The target was a bacterial toxin of the RelE/ParE family, from a type II toxin-antitoxin system. Its site was a largely helical surface, with a hydrophobic center, acidic side chains around the edge and a loop at one end.

Target sequence: MRTFVVINENIQTQLDKDIKSALFDEEVRLLIAFWKTEIEEIGFDDYLISDLAQSLDDHRLSKDRQGERSITLNPKGGRLIYKYFKGKVTVKVIKISPDHNYS

Starting design, a 93-residue minibinder: NIEELAEALREVFNDLSASLSKKGDVEISYSISPKGNKLVVHLVVRRGGNSFEVNIKIRYDPDVEDLDEAVDKAAEKFTAYVIIGVYKLEKQQ

Predicted complex (target, then binder):
Amino acid sequence: MRTFVVINENIQTQLDKDIKSALFDEEVRLLIAFWKTEIEEIGFDDYLISDLAQSLDDHRLSKDRQGERSITLNPKGGRLIYKYFKGKVTVKVIKISPDHNYS
Amino acid sequence: NIEELAEALREVFNDLSASLSKKGDVEISYSISPKGNKLVVHLVVRRGGNSFEVNIKIRYDPDVEDLDEAVDKAAEKFTAYVIIGVYKLEKQQ
């Protein structure tokens, strides 16, 4: 069964702004596109045990983000936060956040 | 057949390694090992004394996709993992 990955236009627009402001590098687009394509090709269950998920430090969030998961996008701690809806076989991207650390 | 894919990928991965290593200021090495209907690509991205290693699995079913499609998909995987490696190595700096 095919998994769908949804990135709504408001999230895509914010990512574009963050790249233009140099909060993310351009290469992050390629990484997010590959992440989406890989999940859609192999399915979410296989993705979770994949080398890609491990390499991106994919993990569950807790407390006020319970039920959501995170991947790391860059060395500054930029993150993509998403939720999997098993009934719809859909990954929905909730937020793509750059890291404003002074490191 | 899987051997034809491996030959095509060596040319593409060599070109990608040259451009990506310059852009990311890293050293890239890889090897390709056929395993049945898959290729396993052992990718190593290095900077100084630190490294990122991953085994990339590339499936090829000529009944479902042509050789050019398989090459394009594998190139995208290779590129994405190099980017991940560069990011991880920068975090260690």
């Amino acid at each position: 069964m095919r998994t769908f990955v949804v990135i709504n236009e408001n999230i895509q627009t914010q990512l574009d702004k963050d790249i233009k402001s140099a909060l993310f590098d351009e290469e992050v687009r390629l990484l997010i596109a590959f992440w989406k394509t890989e999940i859609e090709e192999i399915g979410f269950d296989d993705y979770l045990i994949s080398d890609l998920a491990q390499s991106l430090d994919d993990h569950r969030l807790s407390k006020d983000r319970q039920g959501e998961r995170s991947i790391t996008l860059n060395p500054k701690g930029g993150r993509l936060i998403y939720k999997y809806f098993k009934g719809k076989v859909t990954v929905k991207v909730i937020k793509i956040s750059p890291d404003h650390n002074y490191s | 057949n899987i051997e034809e894919l491996a030959e095509a990928l060596r040319e593409v991965f060599n070109d990608l390694s040259a451009s990506l290593s310059k852009k990311g200021d890293v050293e890239i090495s890889y090897s390709i090992s056929p395993k049945g209907n898959k290729l396993v690509v052992h990718l190593v991205v290095r900077r100084g004394g630190n490294s990122f290693e991953v085994n990339i699995k590339i499936r090829y079913d000529p009944d479902v996709e042509d050789l050019d499609e398989a090459v394009d998909k594998a190139a995208e995987k290779f590129t994405a993992y190099v980017i991940i490696g560069v990011y991880k190595l920068e975090k260690q700096q």

The binder's second helix lay across target L30, L31 and F34 and reached the loop at L73 to P75, while binder lysines paired with target E27, E38 and E41. All structures and binding changes described here were computed predictions, not measurements.

## Variant 1: A80M and E90A

The first variant carried A80M and E90A, and its predicted binding was weaker than that of the starting design. On helix 2, A80 had touched only target F34, whereas methionine also reached L30 and L31. Position 90 stayed against target P75, but binder I83 lost target E27. The bulkier methionine may have shifted the helix.

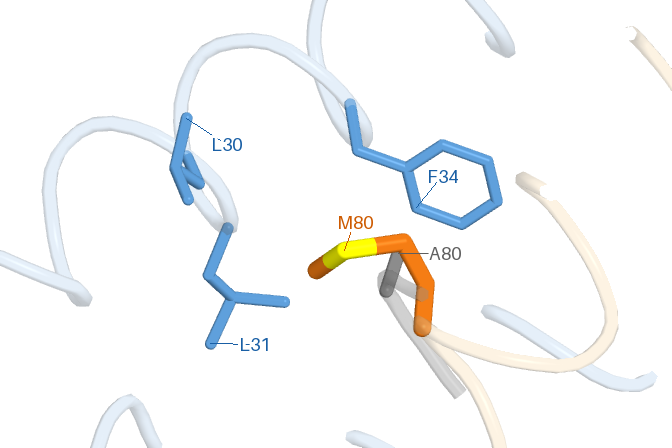
A80M beside target L30, L31 and F34, with the old side chain gray, the new one orange and target residues blue. These views use one predicted model apiece and draw its polar contacts as dashes; a bond that most other predictions lack is treated as absent in the text.

## Variant 2: E76A and Y87F

Engineered into the running best, E76A and Y87F loosened modelled binding. Both lay on helix 2. Alanine gave up a glancing contact with target F34, while phenylalanine kept the tyrosine's contacts with target L73, N74 and P75 but, lacking the hydroxyl, no longer reached L31.

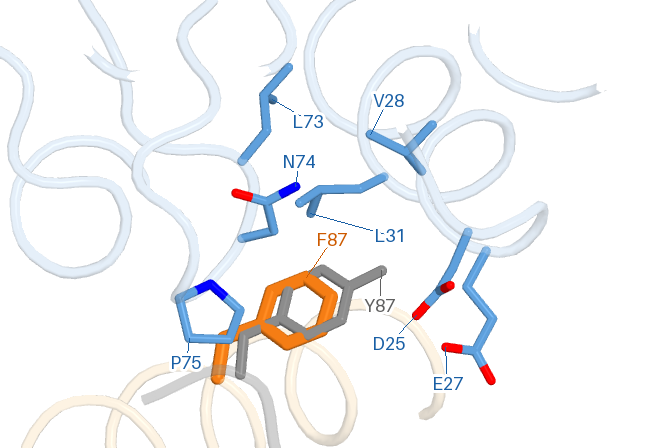
Y87F with target L31, L73, N74 and P75.

## Variant 3: Y81R and K88Y

When introduced together, Y81R and K88Y severely impaired predicted binding. From helix 2, Y81 had rested on target F34 and L52 and hydrogen-bonded to the L52 backbone, while K88 had bonded to the backbone of target S55. The variant could not be placed reliably, so blaming the loss of these anchors remained an inference.

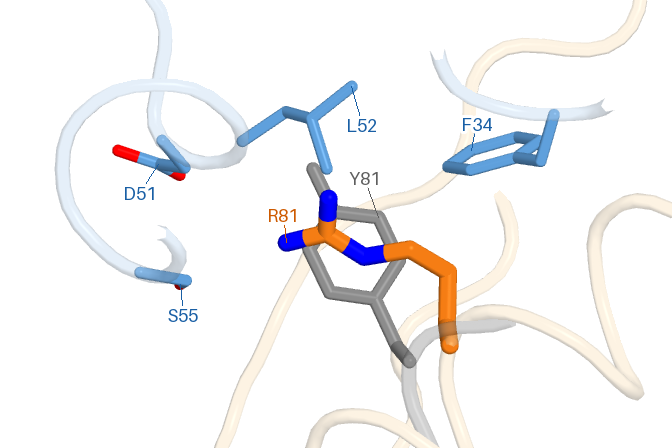
Y81R with target F34, D51, L52 and S55.

## Variant 4: F52S and K77L

The pair F52S and K77L was predicted to fall far below the running best. F52, on strand 3, had contacted target S55, and K77, on helix 2, had lain along target F34 while forming a salt bridge with E38. No dependable arrangement emerged to show which substitution mattered.

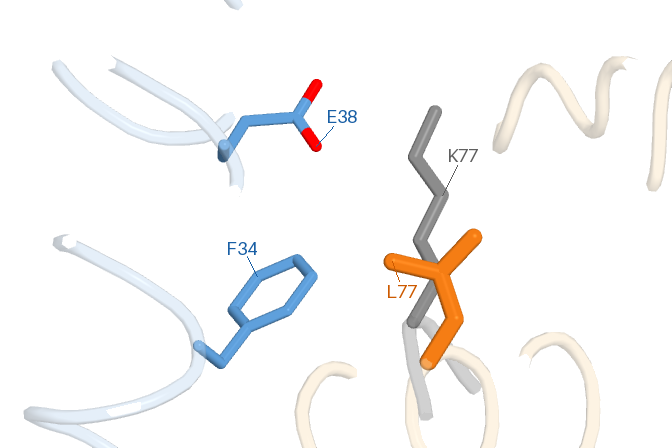
K77L with target F34 and E38.

## Variant 5: K23D and K73R

For the K23D and K73R variant, computed binding was weaker than that of the running best. Aspartate on helix 1 removed a salt bridge to target E27, as expected of a charge reversal. Arginine on helix 2 only grazed target E41, the lysine's former partner. A new hydrogen bond from binder Y87 to target E27 apparently did not compensate.

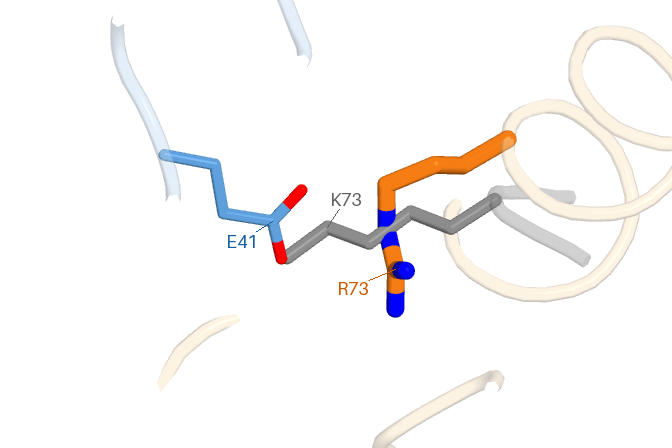
K73R with target E41.

## Variant 6: E76L and Y87N

Built into the running best, E76L and Y87N tightened predicted binding. Where glutamate had brushed target F34, leucine settled against target L30. Asparagine traded the ring's broad packing for a hydrogen bond to the backbone of target L73, still touching P75.

Binder K23 and K73 lost their salt bridges, suggesting that these were dispensable. Either the nonpolar contact or the backbone bond could have supplied the gain, and both substitutions were carried forward.

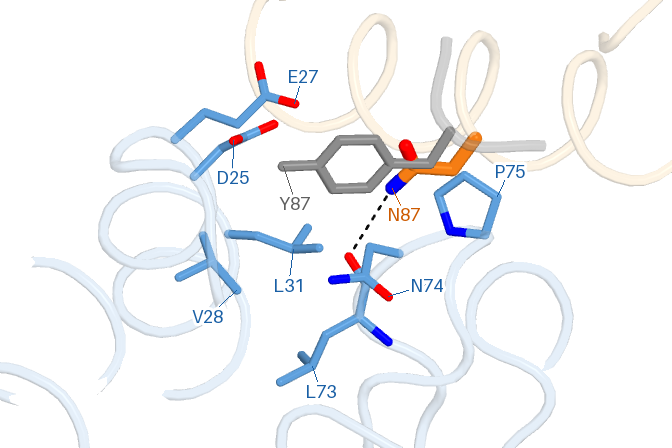
Y87N with target L31, L73, N74 and P75.

## Variant 7: A80M and K88S

Introduced into this new running best, A80M and K88S greatly impaired modelled binding. Methionine again spread across target L30, L31 and F34, and serine lost the backbone bond to target S55. Binder L76, I83 and N87 also lost contacts, including the bond to target L73, consistent with a displaced helix.

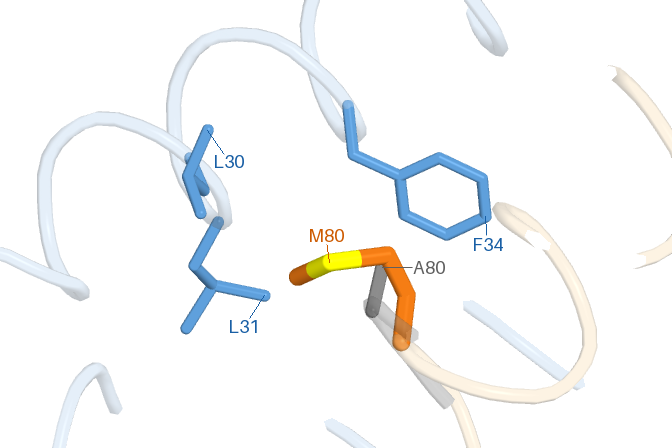
A80M with target L30, L31 and F34.

## Variant 8: K73R and Y81E

The set K73R and Y81E underperformed the running best in the prediction. Binder R73 and K77 both gained salt bridges to target E41, but position 81 lost target L52 and kept only F34. A carboxylate probably suited this hydrophobic patch less well than a ring.

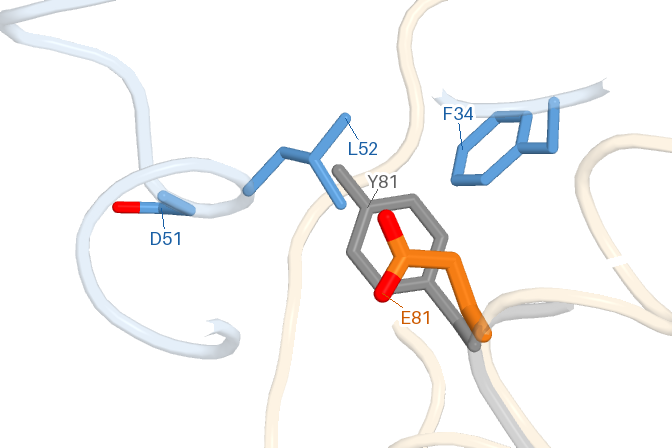
Y81E with target F34, D51 and L52.

## Variant 9: F52Y and I84W

With F52Y and I84W, expected binding was far weaker than that of the running best. F52 had touched target S55, and I84, on helix 2, had nestled among target L31, S55 and L56. Tryptophan may have been too large there, although the modelled complex was too uncertain to tell.

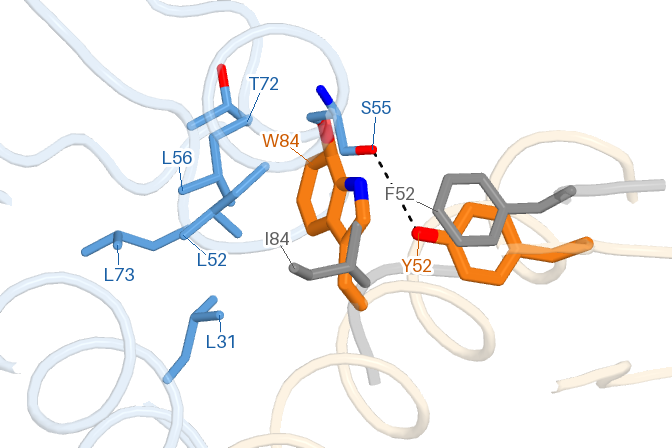
I84W and F52Y with target L31, L52, S55 and L56.

## Variant 10: K73F and I84M

Engineered into the running best, K73F and I84M sharply loosened computed binding. Position 73 exchanged a faint contact with target E41 for packing against T37. Methionine kept target S55 and L56 but left L31 for F34 and L52. The added contacts did not explain the decline, though flexible methionine may have fitted less well than branched isoleucine.

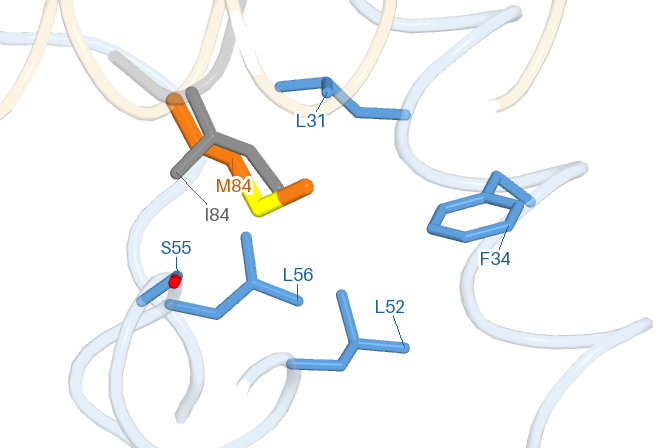
I84M with target L31, F34, L52, S55 and L56.

## Variant 11: V54G and K73R

When made together, V54G and K73R impaired predicted binding. Glycine removed a strand 3 contact with target D51 and, being a poor strand former, may have loosened the binder's sheet. Arginine, like the lysine before it, hardly reached target E41, although binder K77 gained a salt bridge there.

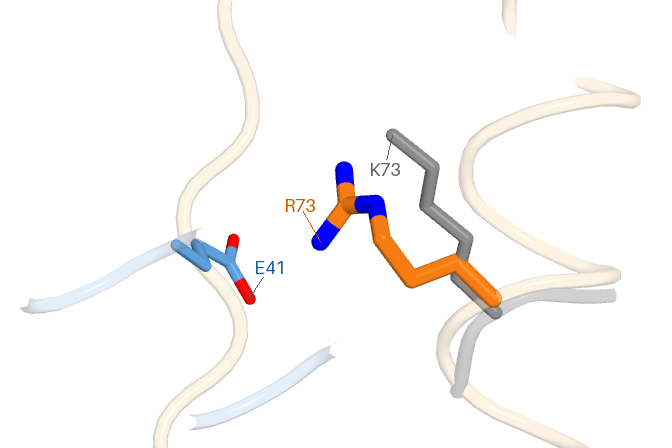
K73R beside target E41.

## Variant 12: F52T and A80Q

The combination of F52T and A80Q stood far below the running best in modelled binding. Threonine lost target S55, while glutamine touched target F34 as alanine had. Binder N87 and K88 lost their backbone hydrogen bonds and L76 left target L30, again suggesting that bulk at position 80 disturbed the helix.

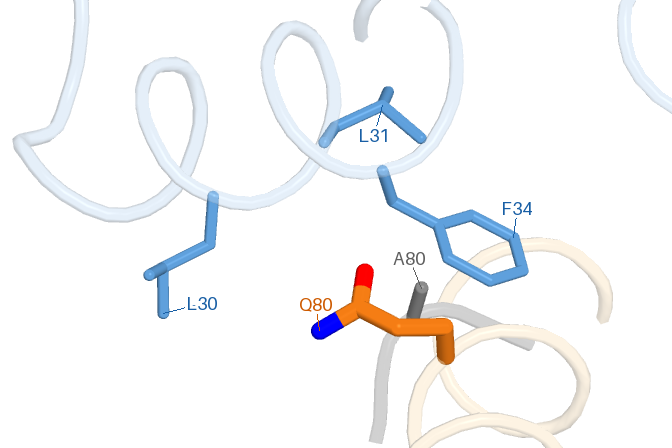
A80Q with target L30, L31 and F34.

## Variant 13: P34V and A80G

The variant bearing P34V and A80G was predicted to bind more strongly than the running best. Binder position 34, on strand 1, made no lasting target contact in either form. Glycine only skimmed target L31 and F34, yet binder L76 moved from target L30 onto F34, Y81 regained its backbone bond to target L52, and K73 paired again with target E41. Binder F52 lost target S55.

Removing the alanine methyl may have let the helix sit closer, while replacing proline may have regularized the strand. Both substitutions were kept.

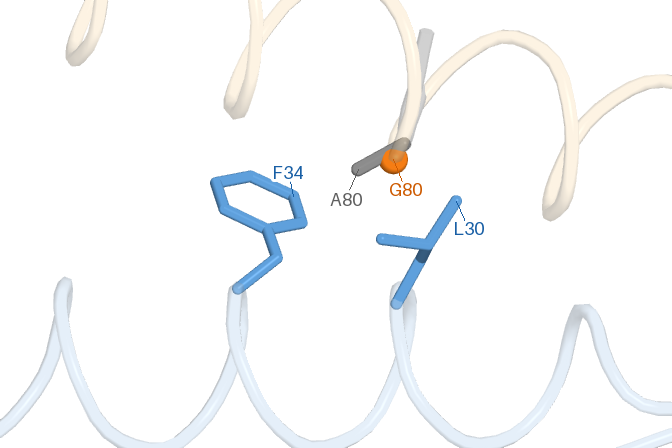
A80G with target L30 and F34.

## Variant 14: Y81F and N87L

Placed in the running best, Y81F and N87L greatly loosened predicted binding. Phenylalanine still lay against target F34 and L52, and leucine touched target N74 and P75. Neither side chain could hydrogen-bond, however, and losing the bonds to the target backbone at L52 and L73 was a plausible cause.

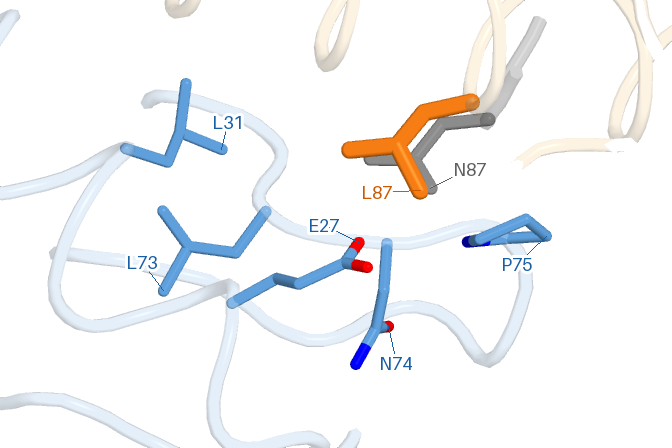
N87L with target L73, N74 and P75.

## Variant 15: K77L and E90D

When introduced into this binder, K77L and E90D severely impaired computed binding. Leucine kept target F34 but met E38 with a nonpolar surface in place of a salt bridge, probably a poor match for that carboxylate. Aspartate remained against target P75, although binder K91 lost it.

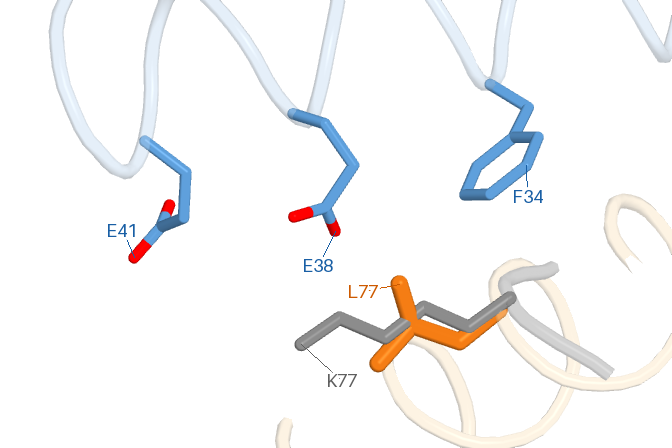
K77L with target F34, E38 and E41.

## Variant 16: K77L and G80A

The set K77L and G80A was predicted to underperform the running best by a wide margin. Leucine again forfeited the salt bridge to target E38. The restored alanine pressed on target F34, which binder L76 lost, while binder T79 gained target L30. Either substitution could have contributed.

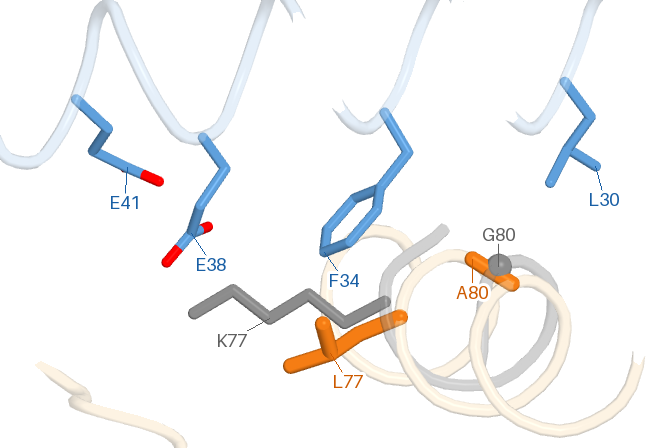
K77L and G80A with target L30, F34, E38 and E41.

## Variant 17: Y81W and K91A

For the Y81W and K91A variant, modelled binding was stronger than that of the running best. Tryptophan gave up the tyrosine's backbone hydrogen bond but covered target D51 and S55 as well as F34 and L52. Alanine, late in helix 2, retained little of the lysine's contact with target P75. Binder K77 lost its bridge to target E38, and I84 lost target S55. The broader ring plausibly outweighed these losses, though it was not tested alone. Both substitutions were carried forward.

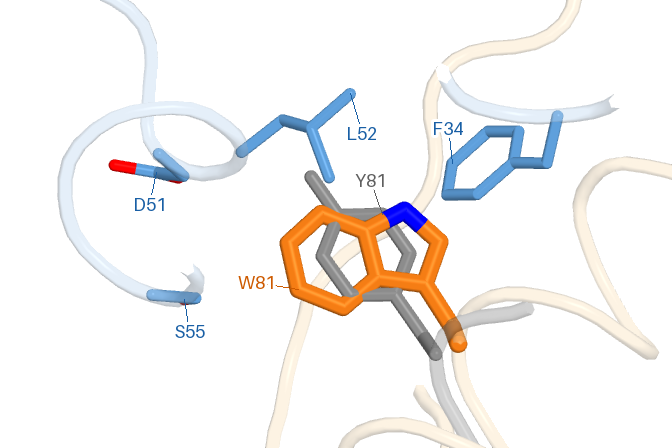
Y81W with target F34, D51, L52 and S55.

## Variant 18: K38R and K77A

Engineered into the running best, K38R and K77A left predicted binding about the same. Binder position 38, on strand 2, had no consistent target contact before or after. Alanine kept target F34 but lost the salt bridge that K77 now made with target E41, suggesting that the bridge was not essential in this setting. Neither substitution was kept.

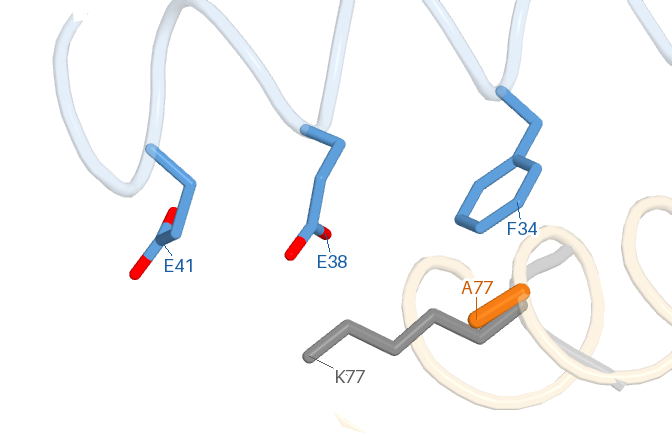
K77A with target F34, E38 and E41.

## The resulting design

The best design overall was variant 17, which carried P34V, E76L, A80G, Y81W, Y87N and K91A and was predicted to bind far better than the start.

Final sequence: NIEELAEALREVFNDLSASLSKKGDVEISYSISVKGNKLVVHLVVRRGGNSFEVNIKIRYDPDVEDLDEAVDKAALKFTGWVIIGVNKLEAQQ

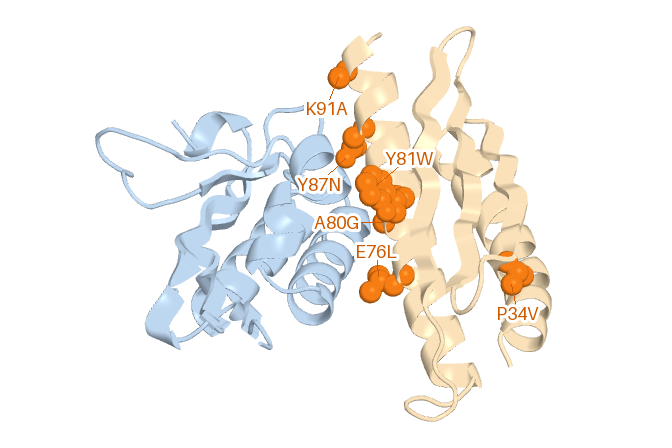
The final complex, with the target pale blue, the binder pale orange and side chains that differ from the start as orange spheres.

## What the target wanted

Because substitutions came in pairs, the preferences of single positions were inferred. The predictions favored an interface carried by binder helix 2, with nonpolar L76 against target A33, F34 and T37, a broad aromatic ring at position 81 over target F34 and L52, and branched I84 between target L31 and L56. Glycine at position 80 appeared to leave room for this packing. Farther along, they favored polar N87 and K88, bonded to the target backbone at L73 and S55, with binder T79, I83 and E90 adding flanking contacts. Position 77, near the target's glutamates, accepted lysine or, in the final setting, alanine.

The predictions disfavored variants with bulk at binder position 80, leucine at 77, a charge at 81, tryptophan or methionine at 84, or replacements that removed the backbone bonds at 87 and 88. Variants altering F52 or V54 in the binder's sheet also fared poorly. Overall, they favored a closely fitted helix anchored to the target backbone over additional contacts or peripheral salt bridges.